# Fitting a minibinder to a PadR family regulator

How does a small helical protein grip a surface that offers it several kinds of chemistry at once? Our target is a PadR family transcriptional regulator from Micrococcales. The site mixes positively charged side chains, tyrosine rings and small residues that leave the backbone accessible, and any water a binder displaces from these polar groups must be paid for.

The target sequence: MSIHRDPQLLKGILPTLVLALLRTEESYGYELVTRLQAGGLTDVATGTVYPILTRLEREGAITSRLVASSSGPARKYYAPTLHGAVRLAQGLAAWNELSEIVNILTPGEI

Our starting binder, 80 residues long: SDEEELEEVGSNFSPEFTKIMLHALEVKKEEKGGSANFDEDDIDEIVETLMNALNDMGDATDEHERLIRRFVLIYKRIMQ

Predicted structure:
Amino acid sequence: MSIHRDPQLLKGILPTLVLALLRTEESYGYELVTRLQAGGLTDVATGTVYPILTRLEREGAITSRLVASSSGPARKYYAPTLHGAVRLAQGLAAWNELSEIVNILTPGEI
Amino acid sequence: SDEEELEEVGSNFSPEFTKIMLHALEVKKEEKGGSANFDEDDIDEIVETLMNALNDMGDATDEHERLIRRFVLIYKRIMQ
Repeated sequence: MSIHRDPQLLKGILPTLVLALLRTEESYGYELVTRLQAGGLTDVATGTVYPILTRLEREGAITSRLVASSSGPARKYYAPTLHGAVRLAQGLAAWNELSEIVNILTPGEI
Repeated sequence: SDEEELEEVGSNFSPEFTKIMLHALEVKKEEKGGSANFDEDDIDEIVETLMNALNDMGDATDEHERLIRRFVLIYKRIMQ
């Protein structure tokens, strides 16, 4: 059973996962979709990821720079800001706390 | 009809990109509590998002931006 089959759970954690991948390496939008899929979210859609990037940038959690391409238009490459790094740490801490609460409240069911 | 106009505008894009537009609009509608009552900032955000996606798939132009904005406005009208 995979998290990408529960869109409400995925919606809650996906911005944190996006920040985590961008902390590891800058990416443009479609490359990030591919990285999320390769990491196990095999059904995550372009239409889900791009709005997250726009929102995170507008909220100041990531920044972008245009990178020229010899074979096409310049692409926006994203990286986390200091605010984004704090938000990532908070998101991971919240997820770990929730995971522990689930274990406490569901003994022997998982 | 508005539905015919949406299909006409969407026909300027690949079927794949049209699906991306509709999915992104549904995501935005869910953020607004299931309402397509998008204000100007919402519309600008959606258009920016879709232009970025289109640019990554190919070469997005000013004409594409106008068509995407029109698509968004028609969608809003239909879903209100």

The structures are all models, and every effect on binding is a computed judgment of the predicted interface, not a measurement.

At the outset, the binder's second helix lies by target Thr46, Gly47 and Arg55, while its third runs past Tyr50, Thr54 and Arg58. We compare each mutant with the reference, the best design up to that point.

## Valine 27 to asparagine

Binder Val27, in the second helix, only grazes target Gly47 and Pro51. With asparagine there, predicted binding is about the same, so we keep the starting design. Asn27 hydrogen-bonds to the Gly47 backbone, but binder Glu48 loses its salt bridge to target Lys76, and the changes may cancel.

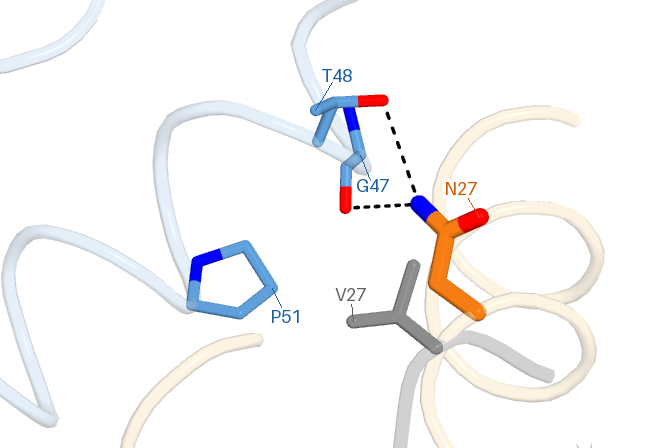
Valine 27 to asparagine beside target Gly47, Thr48 and Pro51, with the old side chain gray, the new one orange and target residues blue. Throughout, dashed lines are the polar contacts of just the one model drawn; the text counts only contacts that most of the models share.

## Glycine 58 to aspartate

Binder Gly58 sits in a loop, just brushing target Pro73. The mutant is predicted to bind far worse, and we drop it. No reliable placement emerges; perhaps the loop needs a backbone shape that glycine adopts more easily.

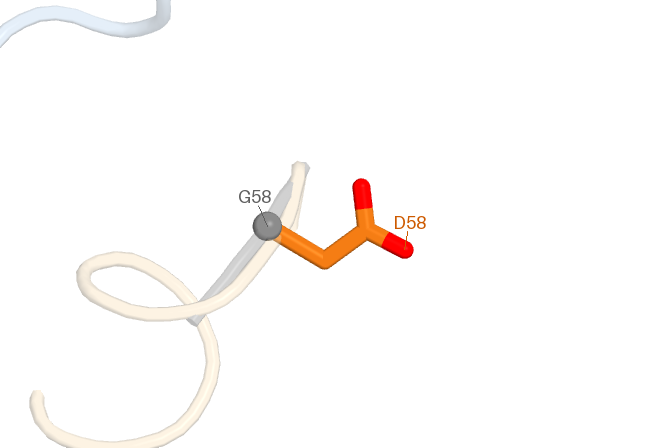
Glycine 58 to aspartate, with no target residue near enough to draw.

## Aspartate 44 to glutamate

In the third helix, binder Asp44 makes glancing contact with target Arg58. Lengthening it by one carbon gives far worse predicted binding, so aspartate stays. The model cannot dock this mutant with confidence, and so faint an original contact does not explain why.

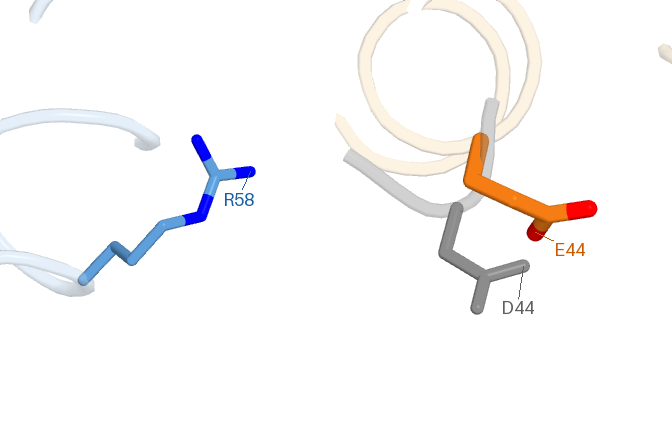
Aspartate 44 to glutamate, shown with target Arg58.

## Aspartate 41 to asparagine

One turn earlier, binder Asp41 also skims target Arg58. The asparagine mutant is predicted to bind far worse and is discarded. Its position on the target is uncertain. Losing a negative charge near an arginine could matter, though there was no salt bridge to break.

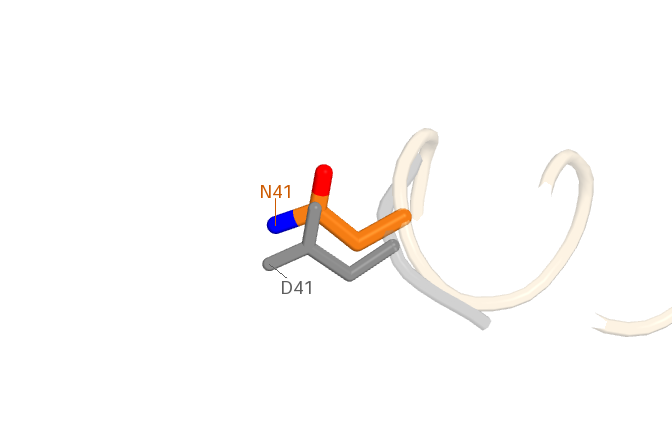
Aspartate 41 to asparagine, with no target residue close enough to appear.

## Valine 27 to tyrosine

Back to binder Val27 and its light touch on target Gly47 and Pro51. This mutant is predicted to bind far better and becomes the reference. Tyr27 rests against target Lys11, Pro51 and Ile52. Its broad ring probably covers nonpolar surface that neither valine nor asparagine can reach.

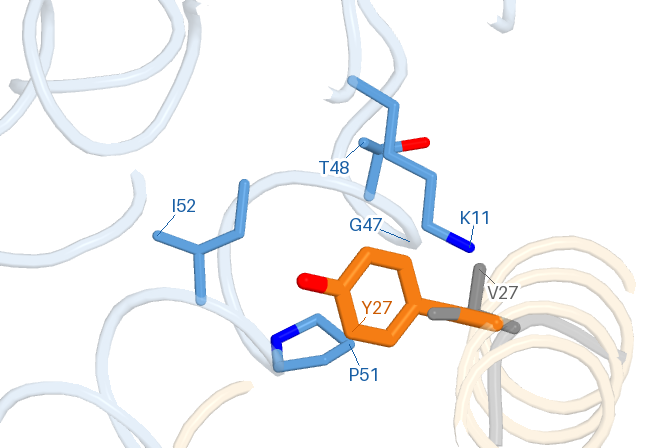
Valine 27 to tyrosine among target Lys11, Gly47, Thr48, Pro51 and Ile52.

## Aspartate 56 to serine

Binder Asp56, in the third helix, lies against target Tyr28 and Tyr50, hydrogen-bonds to Tyr50 and the Gly29 backbone, and forms a salt bridge with Arg75. Serine leaves predicted binding roughly level, and the reference stands. However, the binder now docks differently, with Ser56 grazing target Gln90. The tie therefore does not show that aspartate is dispensable in the original arrangement.

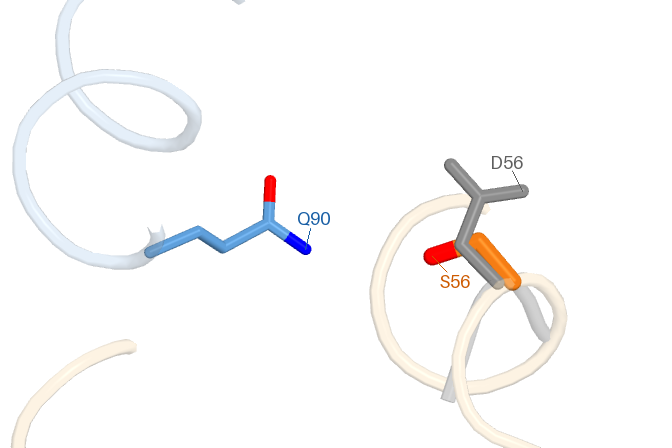
Aspartate 56 to serine near target Gln90, with the old binder laid onto the new pose.

## Glutamate 45 to lysine

On the same helix, binder Glu45 contacts target Thr54 and forms salt bridges with Arg55 and Arg58. Reversing its charge makes little difference to predicted binding, and we keep glutamate. Again the binder relocates, leaving Lys45 just within reach of target Leu82. Repulsion from the arginines plausibly disfavors the old placement.

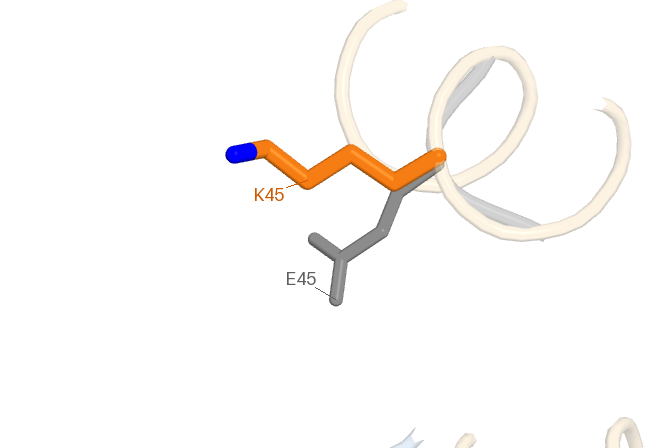
Glutamate 45 to lysine, with the old binder laid onto the new pose and no target residue near enough to draw.

## Alanine 24 to asparagine

Binder Ala24, in the second helix, sits at the edge of contact with target Gly47 and Pro51. The mutant is predicted to bind worse, so alanine remains. Asn24 presses against Pro51 and binder His23 reaches target Ala45, but the salt bridge from binder Glu48 to target Lys76 disappears. A larger polar group may fit poorly against proline.

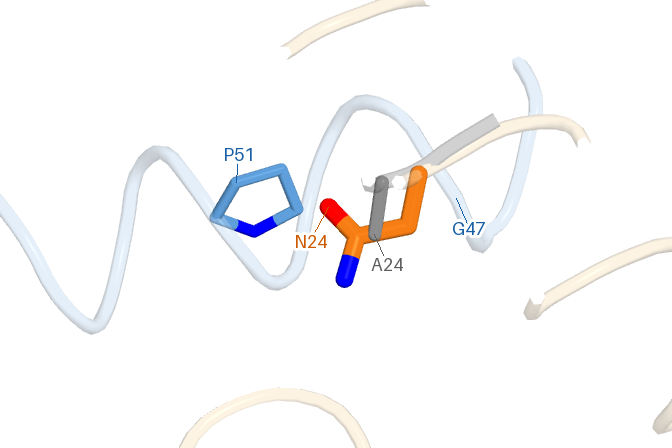
Asparagine replacing alanine 24, beside target Gly47 and Pro51.

## Asparagine 52 to tyrosine

Binder Asn52, in the third helix, leans on target Tyr50 and hydrogen-bonds to Tyr78. With tyrosine, the design is predicted to bind far worse, and we set it aside. No trustworthy complex results, possibly because the ring is too bulky for this spot.

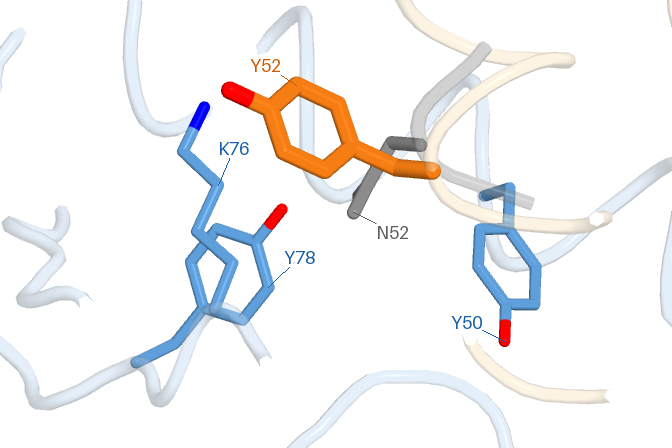
Asparagine 52 to tyrosine, with target Tyr50, Lys76 and Tyr78.

## Histidine 23 to methionine

Binder His23 lies against target Gly47 from the second helix. Methionine is predicted to bind about equally well, leaving the reference in place. It touches target Ala45 as well as Gly47, so extra reach alone seems to buy little.

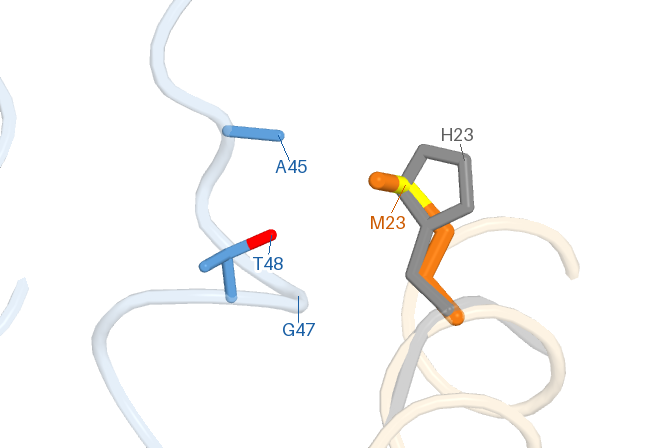
Histidine 23 to methionine near target Ala45, Gly47 and Thr48.

## Isoleucine 20 to valine

A turn earlier, binder Ile20 rests on target Thr46. Trimming it to valine leaves predicted binding essentially unchanged, and we retain isoleucine. Val20 keeps the Thr46 contact, while binder His23 gains one with target Ala45. Either branched, nonpolar side chain appears adequate.

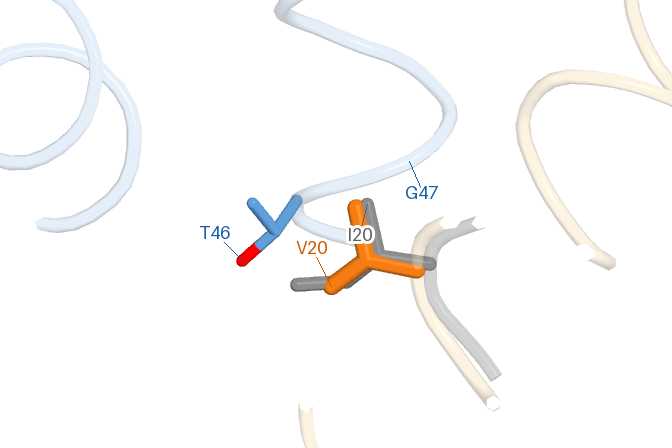
Valine in place of isoleucine 20, by target Thr46 and Gly47.

## Alanine 53 to lysine

Binder Ala53, in the third helix, nestles against target Tyr50. The lysine mutant is predicted to bind far worse and goes no further. The model finds no convincing placement, perhaps because a long, charged chain cannot fit where a methyl group meets the ring.

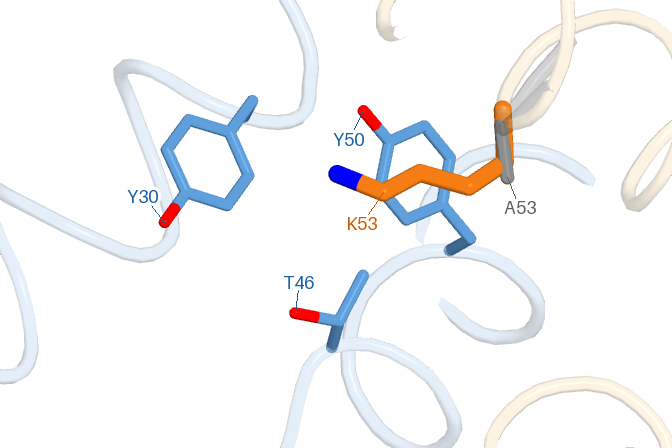
Alanine 53 to lysine with target Tyr30, Thr46 and Tyr50, the mutant laid onto the earlier design's pose.

## Isoleucine 20 to asparagine

We return to binder Ile20, on target Thr46. Predicted binding is far worse with asparagine, so isoleucine stays. Yet Asn20 touches target Thr46 and Gly47 and hydrogen-bonds to the Gly47 backbone. Since valine is tolerated, the likely cost is lost nonpolar character, which the new bond does not repay.

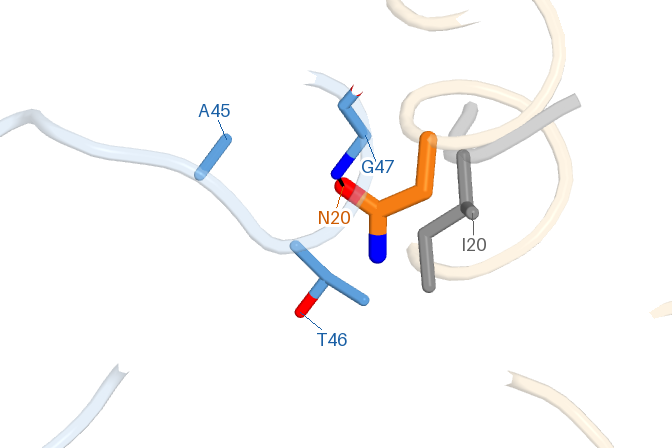
Isoleucine 20 to asparagine alongside target Ala45, Thr46 and Gly47.

## Histidine 23 to glutamate

Now binder His23 again, with its contact to target Gly47. The glutamate mutant is predicted to bind far better, and it takes over as the reference, carrying Tyr27 along. Glu23 meets target Ala45 and Gly47 and hydrogen-bonds to the Gly47 backbone. Binder Ala24 also gains a backbone-to-backbone hydrogen bond with Gly47. Methionine reaches Ala45 without benefit, so these bonds are the likelier explanation.

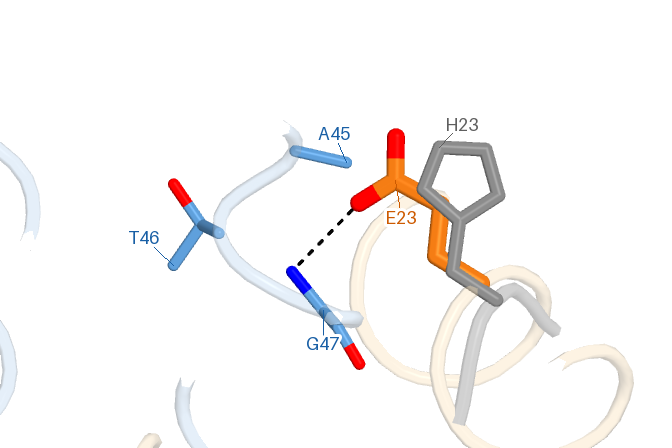
Histidine 23 to glutamate, facing target Ala45, Thr46 and Gly47.

## Glutamate 23 to valine

Binder Glu23 now lies across target Ala45 and Gly47, bonded to the latter's backbone. Swap in valine and the design is predicted to bind far worse, so glutamate is kept. Val23 touches only Gly47, and the backbone bond from binder Ala24 goes too. This supports the idea that position 23 needs both reach and a polar tip.

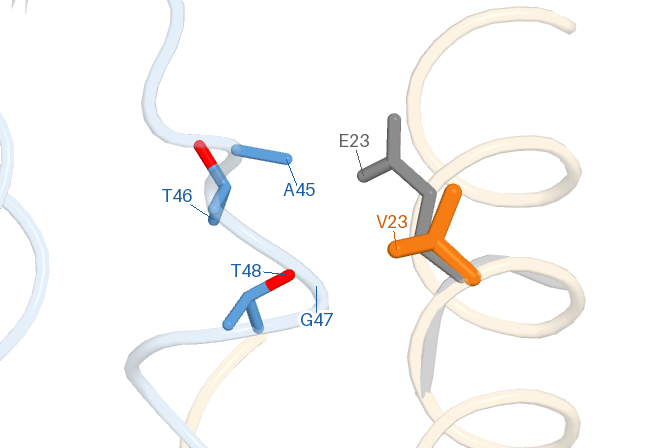
Glutamate 23 to valine, with target Ala45, Thr46, Gly47 and Thr48.

## Serine 35 to threonine

Binder Ser35 occupies a loop and has no consistent contact with the target. Predicted binding hardly moves with threonine, and the reference holds. Thr35 makes no lasting contact either, presumably leaving its extra methyl group nothing to do.

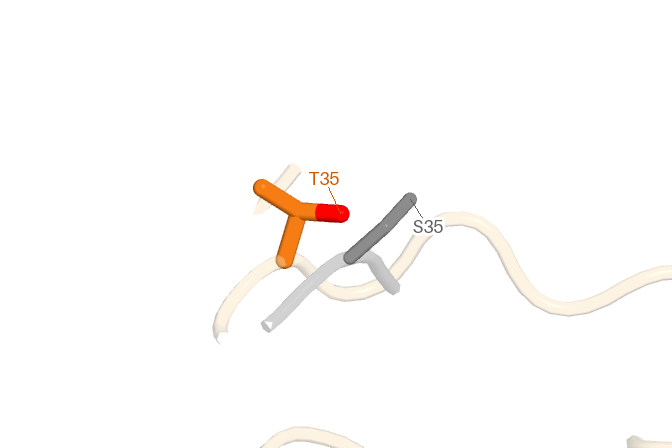
Serine 35 to threonine, with no target residue within drawing range.

## Glutamate 31 to aspartate

Binder Glu31, in the second helix, forms a salt bridge with target Arg55. The shorter acid is predicted to bind about as well, and we keep glutamate. Asp31 preserves the bridge, suggesting that charge matters more than length. Elsewhere, binder Asn52 loses its contacts with target Tyr50 and Tyr78, at no evident cost.

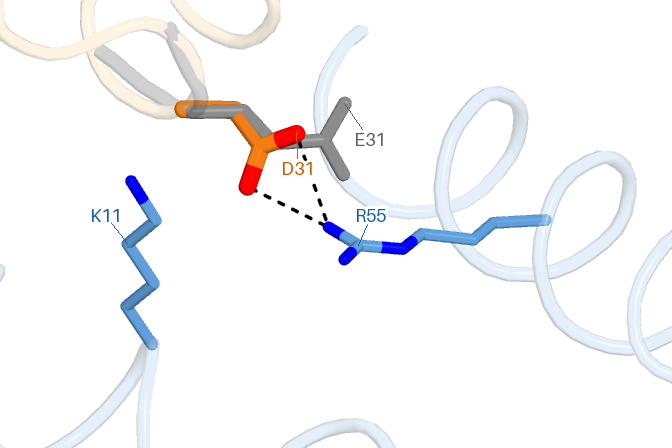
Glutamate 31 to aspartate, shown with target Lys11 and Arg55.

## What this target wants from a binder

The best design carries two mutations, valine 27 to tyrosine and histidine 23 to glutamate. It has a confidently modelled interface and is predicted to bind far better than the start.

Its sequence: SDEEELEEVGSNFSPEFTKIMLEALEYKKEEKGGSANFDEDDIDEIVETLMNALNDMGDATDEHERLIRRFVLIYKRIMQ

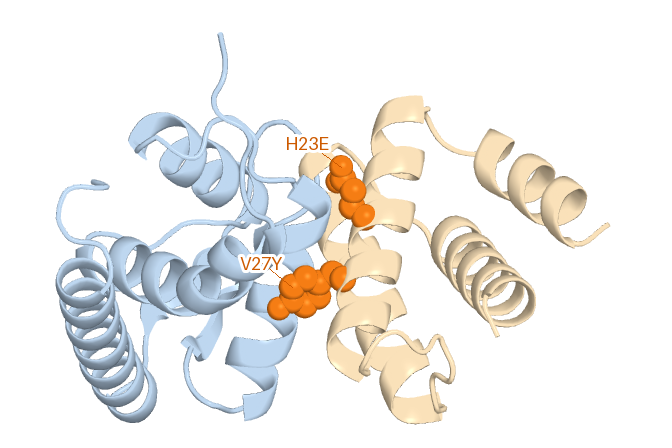
The whole final complex, with the target pale blue, the binder pale orange and the side chains that differ from the start as orange spheres.

On the binder's second helix, the predictions favor tyrosine at 27, covering target Lys11, Thr48, Pro51 and Ile52, and glutamate at 23, bonding to the target's Gly47 backbone. They also favor a nonpolar side chain at 20 and little bulk at 24. Either acid at 31 can pair with target Arg55.

On the third helix, the modelled interface uses binder Glu45, Glu48 and Asp56 to meet target Arg55, Arg58 and Arg75, while binder Thr49, Asn52 and Ala53 surround target Tyr50. Replacing Glu45 or Asp56 gives similar predicted binding, but in a different pose.

The predictions argue against bulk at binder positions 52 and 53, asparagine at 20 or 24, and valine in place of Glu23. They also favor leaving binder Asp41, Asp44 and Gly58 alone, since a residue that scarcely meets the target is not necessarily free to change.